# A nanobody against an AcrR family regulator: what each swap did at the interface

The residue that gives this site its character is a glutamate at the end of a target helix, just before a glycine that begins a loop. It offers a negative charge and an exposed stretch of backbone, and a greasy patch lies nearby. The target is an AcrR family transcriptional regulator from Rhizomicrobium, and the binder is a nanobody. No laboratory binding data inform what follows: structures and outcomes alike are computed.

Target sequence: MPRTLSQEDIAEFREQACAAASRLFAERGTDGVTMRALAEVMGISPMKPYHYFRDKEEILATSVMRAFNRFVSAVEEAEKEPGSALERAYAKRRAYVAFALAEPDSYRIMFEMPYPDLNKYPELAEAVERCRWTMRRSMDALIAEGLVEGNPSTLGYVFWCSLHGPVSLYLAGKLDSEAQLETLLDLGIKGLLAGLAPAQA

Starting nanobody: QVQLVESGGGLVQAGGSLRLSCAASGITVSSYPMAWYRQDPGKQRALVARIMPSGSIVYDDSVKGRFTISRDNAKNTVHLQMNSLKPEDTAVYYCNALDLQEVKEYWGQGTQVTVSS

The predicted pose of the binder on its target:
Amino acid sequence: MPRTLSQEDIAEFREQACAAASRLFAERGTDGVTMRALAEVMGISPMKPYHYFRDKEEILATSVMRAFNRFVSAVEEAEKEPGSALERAYAKRRAYVAFALAEPDSYRIMFEMPYPDLNKYPELAEAVERCRWTMRRSMDALIAEGLVEGNPSTLGYVFWCSLHGPVSLYLAGKLDSEAQLETLLDLGIKGLLAGLAPAQA
Amino acid sequence: QVQLVESGGGLVQAGGSLRLSCAASGITVSSYPMAWYRQDPGKQRALVARIMPSGSIVYDDSVKGRFTISRDNAKNTVHLQMNSLKPEDTAVYYCNALDLQEVKEYWGQGTQVTVSS
């Protein structure tokens, strides 16, 4: 008799597959990954992944969604920092950097590769939106406390660029040290706070 | 070394007034963003008012028209004039200074404001 897959069996395989796939997608890009290559890395039958996923696009979408959920959970935990909006923003930056250094392959598939069509993957779309909302909350809080002025969505992107640039350079081996990474992050936020402060009356 | 020392808190009846003062040393109040925050038990600190070196001022919506932040450069102090006080204004109030060059905040130890019905 064919064995019925339990929800635990499905979840465990999907987790293992997403972990292996994240490395392959980050190393090879979307075009460089096949379901057969994934099965080979996992040490399983070439047909086994098809019992759980339709194709590599679904695996990529699931891997990116899971990475965003781990990232956002870490950032939301950091957001519990008692104190001012600026103190919370620094706690969230520490979580951002810690995630990127701990999970560089996840970071690359989240921020350095195109997403699968979000209309096809509503759980991925939801994870991406949850992430964008964490950035929006930071900007709304800084504006409310009179530290910056501007469109909150645009400000969120500007501050994200100030994190992503140095972090992506560091992960690519283009910086000399983690100390240099921290210097670039510090000078970036300092310059943005000075330049985006509310206009004089 | 930067120090901020709050004073002027206490017990007051609803509708009354208090004036909080923050004496600063180690910084010049005219050169730093200066603020008053409040904190309720178990909650994050919330901005009440901020005055920028430029003179720009931000108030929390709940205190607009009732509270006024100001600075006295000669005495190196920042004040919060609190008028038309309500029981919901009861909290610990903190003076805050922001060093934009180092992106570092300094806090006082806080002063209790209690507004009775």

That glutamate is Glu145, followed by Gly146 and Leu147. The greasy patch includes target Leu86, Tyr90 and Leu193, with charged Glu87 and Lys190 among them. In the starting design, the first reference, binder Arg50 in CDR2 met Glu145, CDR3 covered the patch, and framework residues Tyr37, Gln44 and Trp107 added hydrogen bonds.

## 1. Arginine 50 to isoleucine, glutamine 101 to glycine

Arg50 formed a salt bridge with Glu145, hydrogen-bonded to its backbone and touched Leu147. Gln101, in CDR3, lay against Lys190 and made a hydrogen bond to it through its own backbone. With both swaps, predicted affinity decreased sharply, and the reference stood. The model could not place the variant reliably, so its new contacts are unknown. Isoleucine has no charge to offer Glu145, which may be part of the reason.

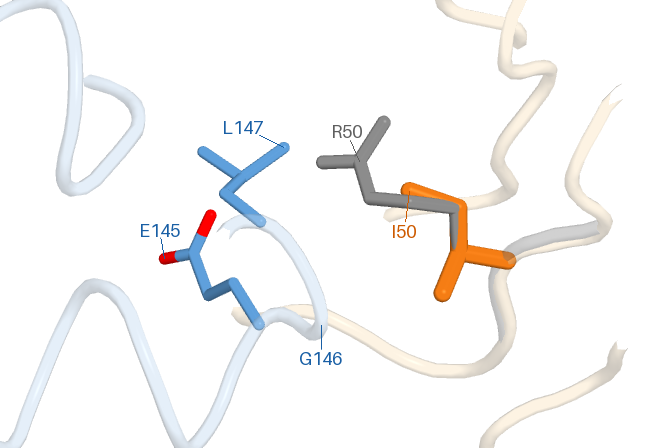
Close-up of arginine 50 to isoleucine, old side chain gray and new one orange, with target Glu145, Gly146 and Leu147 in blue. Only one of the repeated predictions is pictured each time, with dashes for its possible hydrogen bonds; the text follows the consensus of the predictions, so the two can differ.

## 2. Arginine 50 to glutamine, valine 103 to tryptophan

Arg50 held Glu145 as before, while Val103 in CDR3 sat against target Leu86, Tyr90 and Lys190. This variant also brought a large decrease in predicted affinity, leaving the reference unchanged. Again no dependable pose emerged. Glutamine is polar but uncharged, so the salt bridge could not form; tryptophan's bulk may also have fitted poorly, and the pair cannot be separated.

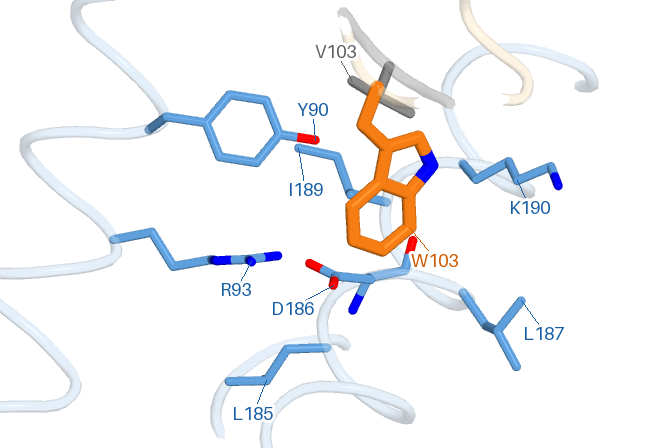
Close-up of valine 103 to tryptophan, with target residues including Tyr90, Leu187 and Lys190.

## 3. Serine 56 to tyrosine, glutamate 105 to glutamine

Ser56, in CDR2, only grazed target Ala199, Gln200 and Ala201. Glu105, in CDR3, hydrogen-bonded to Ser84 and touched Leu86, but its negative charge lay close to that of Glu87. Predicted affinity decreased, though less drastically than in the first two variants, and the reference was kept. The new contacts could not be modelled with confidence. Losing a like charge near Glu87 might have been expected to help, so the contacts do not explain this result.

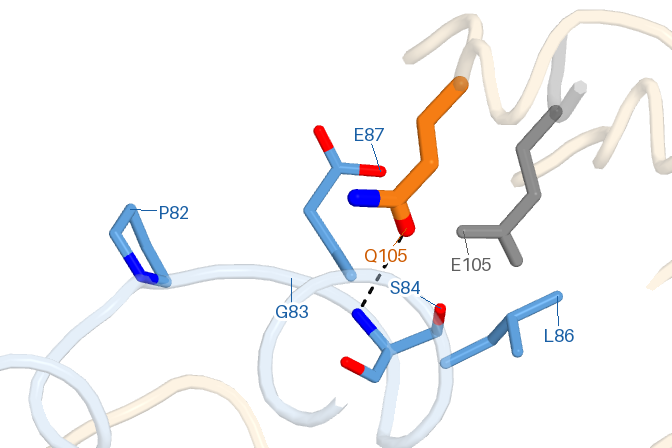
Close-up of glutamate 105 to glutamine, with target Ser84, Leu86 and Glu87 among the residues drawn.

## 4. Arginine 50 to tryptophan, serine 54 to asparagine

Arg50 still made its salt bridge and backbone hydrogen bond to Glu145, and Ser54 in CDR2 rested against Gln200. The swaps came with a steep decrease in predicted affinity; the reference did not change. No reliable placement was obtained. Tryptophan is large and aromatic but carries no positive charge to answer Glu145, a plausible contributor.

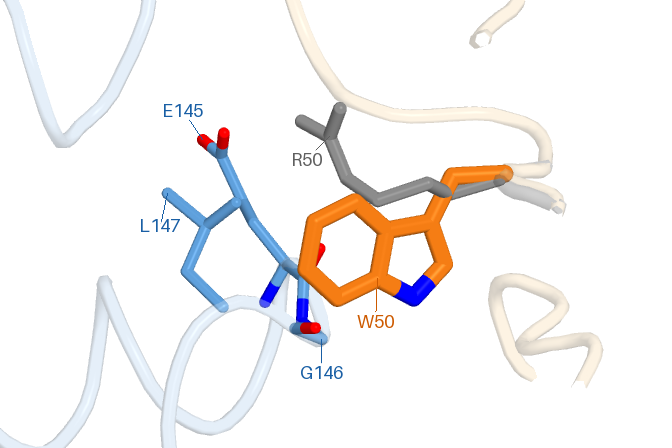
Close-up of arginine 50 to tryptophan, with target Glu145, Gly146 and Leu147.

## 5. Methionine 52 to tyrosine, glutamine 101 to lysine

Met52, in CDR2, made only slight contact with Gly146. Gln101 kept its backbone hydrogen bond to Lys190. Here predicted affinity increased by a large margin, and both swaps passed into the new reference. Tyr52 hydrogen-bonded to the backbone of Gly146, whereas Lys101 had no lasting target contact and Trp107 lost its contacts with Glu87. Tyrosine's polar hydroxyl, absent from methionine, probably made the new bond possible, but the two swaps were not tested apart.

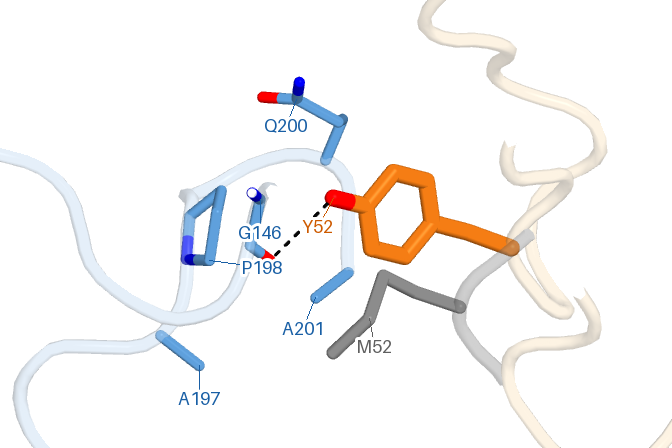
Close-up of methionine 52 to tyrosine, with target Gly146, Pro198, Gln200 and Ala201 among the residues drawn.

## 6. Serine 56 to leucine, glutamate 105 to aspartate

In the new reference Ser56 had no lasting contact, while Glu105 still bonded to Ser84, touched Leu86 and sat near Glu87. Predicted affinity decreased, so neither swap was carried forward. Leu56 did gain contact with Pro198, Gln200 and Ala201. Asp105 kept the bond to Ser84 but lost Leu86, and the salt bridge from binder Glu102 to Lys190 disappeared. The shorter acid perhaps gave up greasy contact while keeping the awkward charge.

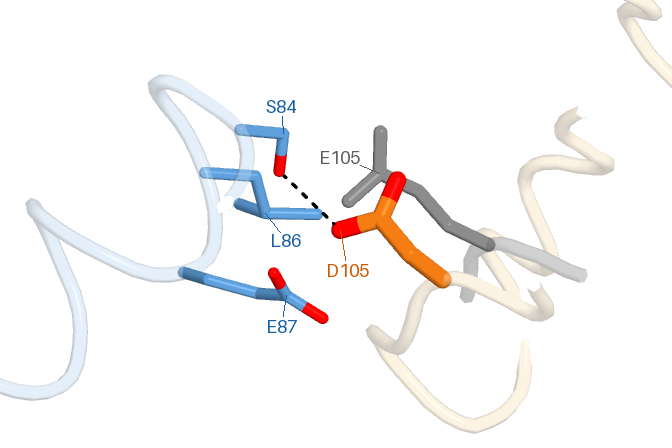
Close-up of glutamate 105 to aspartate, with target Ser84, Leu86 and Glu87.

## 7. Leucine 98 to proline, glutamate 105 to alanine

Leu98, at the start of CDR3, brushed Leu147; Glu105 had the contacts just described. The model returned a far lower predicted affinity, and the reference held. It gave no trustworthy pose. Both swaps removed side-chain bulk near greasy target residues, which may have mattered, though the pair leaves the blame undivided.

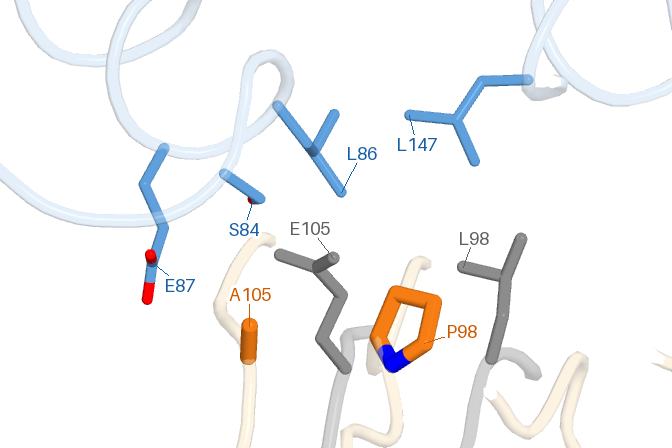
Close-up of leucine 98 to proline and glutamate 105 to alanine, with target Ser84, Leu86, Glu87 and Leu147.

## 8. Arginine 50 to tyrosine, tyrosine 52 to phenylalanine, serine 56 to tryptophan, leucine 100 to isoleucine

Arg50 now hydrogen-bonded to the backbone of Glu145, Tyr52 to that of Gly146. Ser56 was idle, and Leu100 in CDR3 lay against Ala197. Together the four swaps produced a marked decrease in predicted affinity, and none was adopted. Their contacts could not be resolved. Phenylalanine has no hydroxyl with which to replace Tyr52's hydrogen bond, one likely loss among several possible ones.

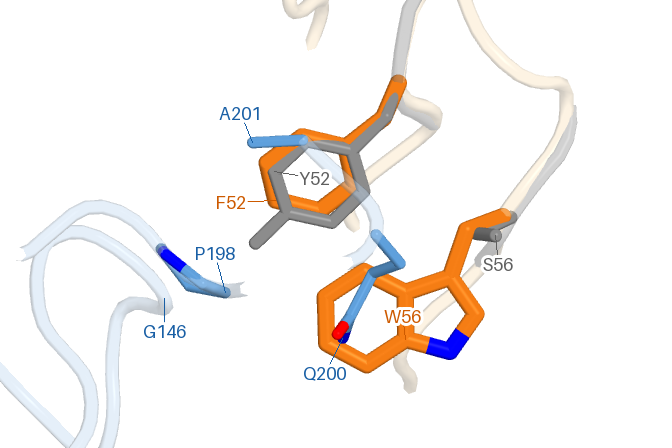
Close-up of tyrosine 52 to phenylalanine and serine 56 to tryptophan, with target Gly146, Pro198, Gln200 and Ala201.

## 9. Arginine 50 to phenylalanine, leucine 100 to threonine

The old residues were the same Arg50, bonded to the Glu145 backbone, and Leu100, against Ala197. Predicted affinity again decreased greatly, with no change of reference and no reliable pose. Phenylalanine's side chain cannot hydrogen-bond, so the link to Glu145 was probably lost.

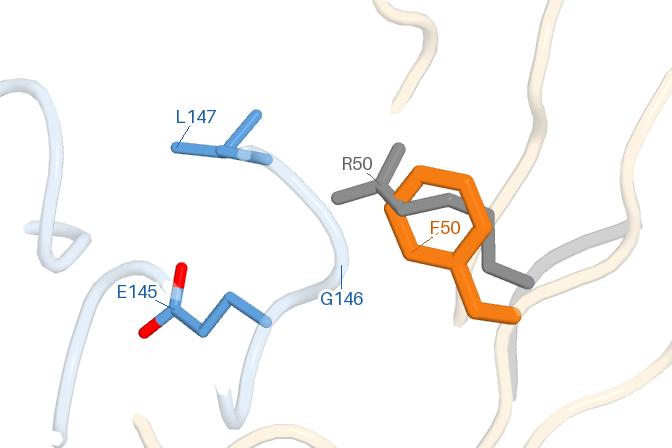
Close-up of arginine 50 to phenylalanine, with target Glu145, Gly146 and Leu147.

## 10. Arginine 50 to tyrosine, serine 56 to phenylalanine

Arg50 reached the Glu145 backbone; Ser56 touched nothing steadily. A severe decrease in predicted affinity followed, and the reference survived. The pose was too uncertain to read. Tyrosine is polar at its tip but lacks arginine's positive charge, which may have counted beside Glu145.

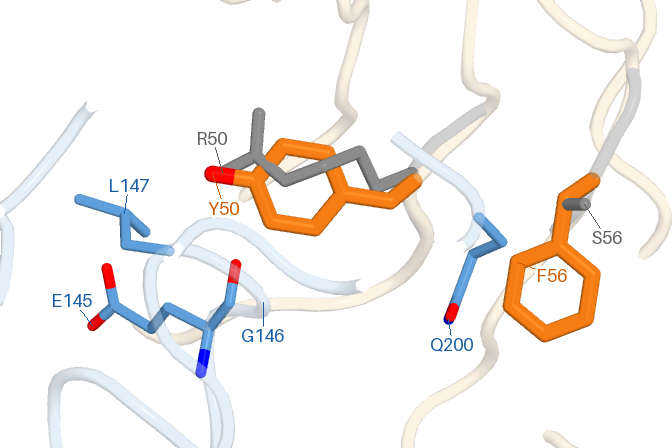
Close-up of arginine 50 to tyrosine and serine 56 to phenylalanine, with target Glu145, Gly146, Leu147 and Gln200.

## 11. Valine 103 to isoleucine

Val103 lay against Leu86, Lys190 and Leu193. This single swap decreased predicted affinity, and valine stayed. Ile103 touched Tyr90, Lys190 and Leu193 but no longer Leu86, while Trp107 regained a hydrogen bond to Glu87. With contacts both won and lost, the interface does not clearly account for the outcome.

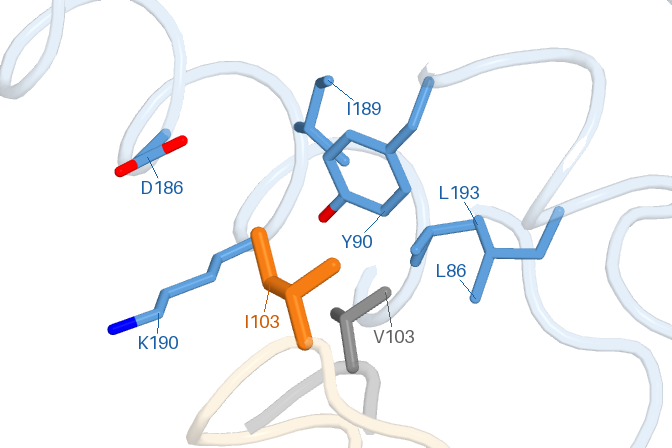
Close-up of valine 103 to isoleucine, with target Leu86, Tyr90, Lys190 and Leu193 among the residues drawn.

## 12. Serine 56 to glycine, isoleucine 57 to leucine, valine 103 to isoleucine, glutamate 105 to isoleucine

Ser56 and Ile57, both in CDR2, had no lasting contacts. Val103 covered Leu86, Lys190 and Leu193, and Glu105 bonded to Ser84 beside Glu87. Predicted affinity increased, and all four swaps joined the reference. Ile105 rested on Leu86 and Glu87, Ile103 on Tyr90 and Lys190, and Trp107 recovered its contacts with Glu87. Gln44 lost its bond to the Glu81 backbone, and Glu102 its salt bridge. A greasy residue 105 may suit Leu86 while removing the like charge, but the variant does not isolate it.

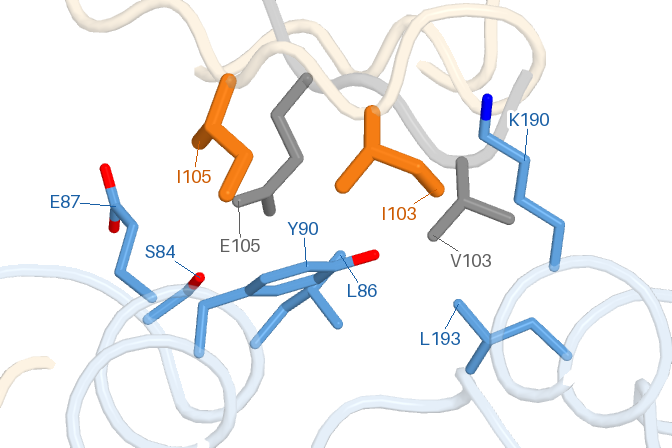
Close-up of valine 103 to isoleucine and glutamate 105 to isoleucine, with target Leu86, Glu87, Tyr90 and Lys190 among the residues drawn.

## 13. Leucine 98 to glycine

Leu98 made light contact with Leu86 and Leu147. On its own, this swap caused a large decrease in predicted affinity, so leucine remained. No confident placement was available. Glycine has no side chain to offer the two target leucines, though such light contacts explain only part of so large an effect.

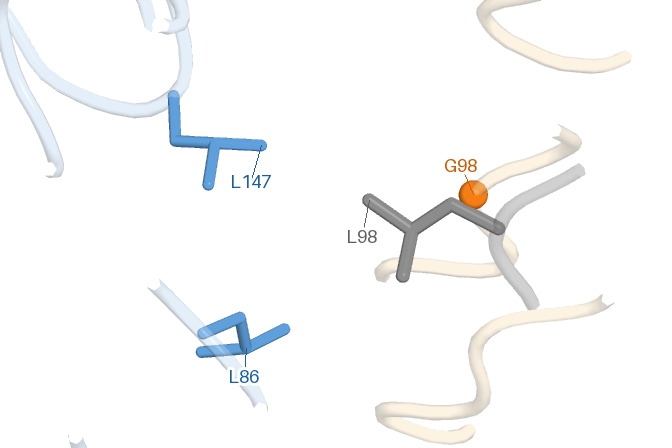
Close-up of leucine 98 to glycine, with target Leu86 and Leu147.

## 14. Valine 58 to histidine, aspartate 99 to asparagine

Val58, at the end of CDR2, lay against Gln200; Asp99 in CDR3 had no steady contact. The paired swaps increased predicted affinity and became part of the reference. His58 hydrogen-bonded to the backbone of Ala144 and touched Gly146, while Asn99 remained without contact. Elsewhere, Ser54 bonded to the Ala201 backbone and Leu98 settled against Leu86. Histidine's polar ring could make a bond that valine could not, the likelier source of the gain, though not a proven one.

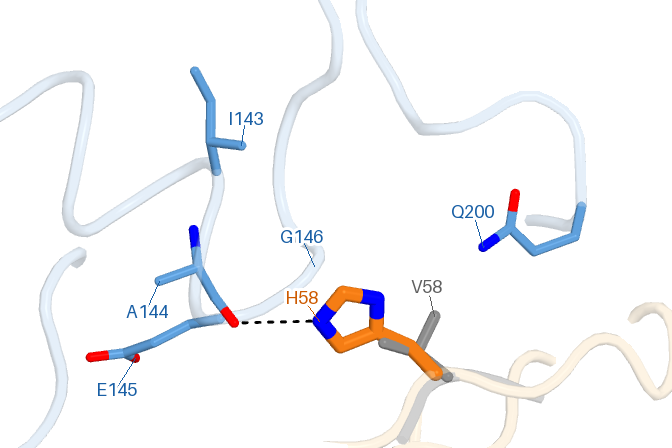
Close-up of valine 58 to histidine, with target Ala144, Glu145, Gly146 and Gln200 among the residues drawn.

## 15. Proline 33 to tyrosine

Pro33, in CDR1, had no lasting target contact. Changed alone, it gave an increase in predicted affinity, and Tyr33 entered the reference. The tyrosine lay against Leu147, and Ile103 regained Leu86. Ser54's bond to Ala201 and Lys101's backbone bond to Lys190 were lost. The larger aromatic side chain probably helped by covering greasy Leu147.

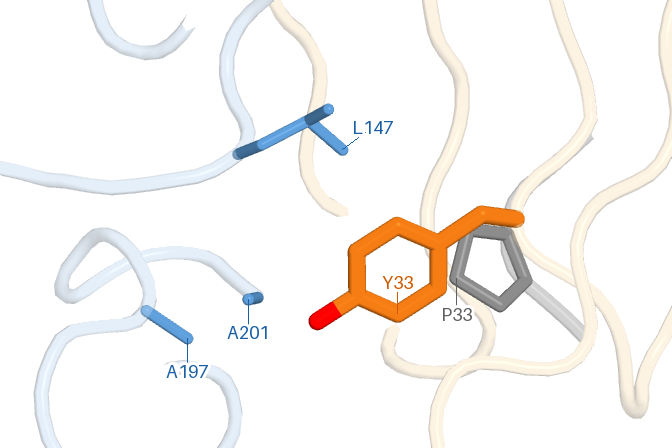
Close-up of proline 33 to tyrosine, with target Leu147, Ala197 and Ala201.

## 16. Arginine 50 to serine, histidine 58 to glutamine

Arg50 bonded to the Glu145 backbone, and His58 to that of Ala144 while touching Gly146. Predicted affinity decreased heavily, and both old residues stayed. Ser50 had no steady contact. Gln58 kept the Ala144 bond but not the touch on Gly146. Tyr33 gained a bond to the Glu145 backbone, yet Gln44 lost Arg88 and Leu57 lost its backbone bond to Gln200. Serine is small and uncharged, a poor stand-in for arginine near Glu145.

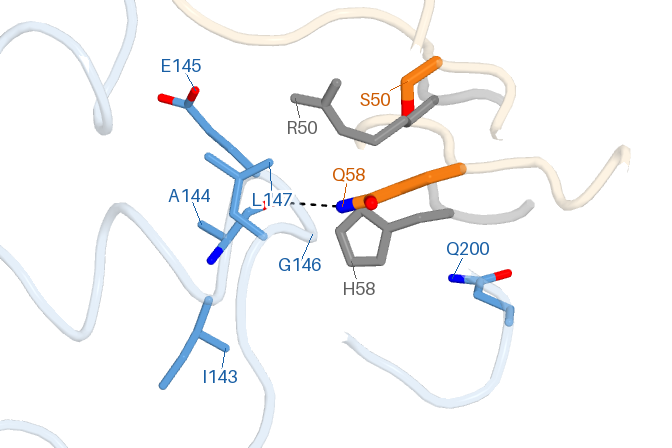
Close-up of arginine 50 to serine and histidine 58 to glutamine, with target Ala144, Glu145, Gly146 and Gln200 among the residues drawn.

## The best design and what the target wants

The best design was the reference set by proline 33 to tyrosine, with a predicted affinity far above the start.

Final nanobody: QVQLVESGGGLVQAGGSLRLSCAASGITVSSYYMAWYRQDPGKQRALVARIYPSGGLHYDDSVKGRFTISRDNAKNTVHLQMNSLKPEDTAVYYCNALNLKEIKIYWGQGTQVTVSS

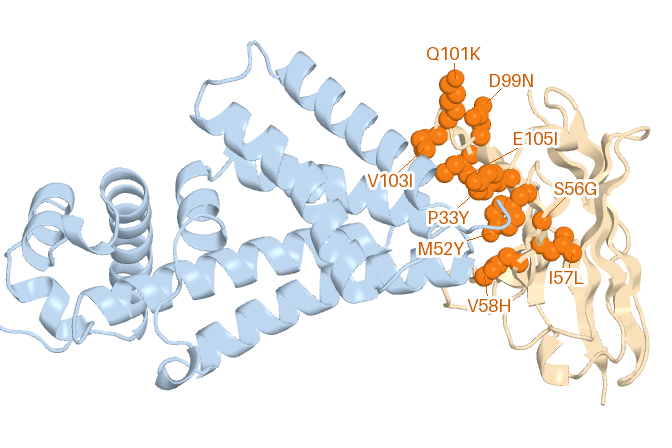
The whole final complex, target pale blue and binder pale orange, with side chains that differ from the start shown as orange spheres.

The predictions favor keeping arginine at 50, facing Glu145. Isoleucine, glutamine, tryptophan, phenylalanine, tyrosine and serine all accompanied large decreases, though always alongside another swap. They also favor polar side chains that reach exposed target backbone: tyrosine at 52 for Gly146 and histidine at 58 for Ala144, each first seen in a pair.

Two lessons rest on single swaps. Leucine at 98 should not be cut to glycine, and tyrosine at 33 is favored over proline, beside Leu147.

At 105, isoleucine against Leu86 appeared in a successful group, whereas glutamine, aspartate and alanine appeared in unsuccessful pairs; shedding the charge near Glu87 may not be enough without greasy bulk. Position 103 wants a modest greasy residue, but isoleucine lost to valine alone and succeeded only in company. At 56, the large side chains tried all came with decreases, while glycine was tolerated in a better design. Framework Tyr37, Gln44 and Trp107 supply predicted hydrogen bonds and were never varied, so the cautious course is to leave them alone.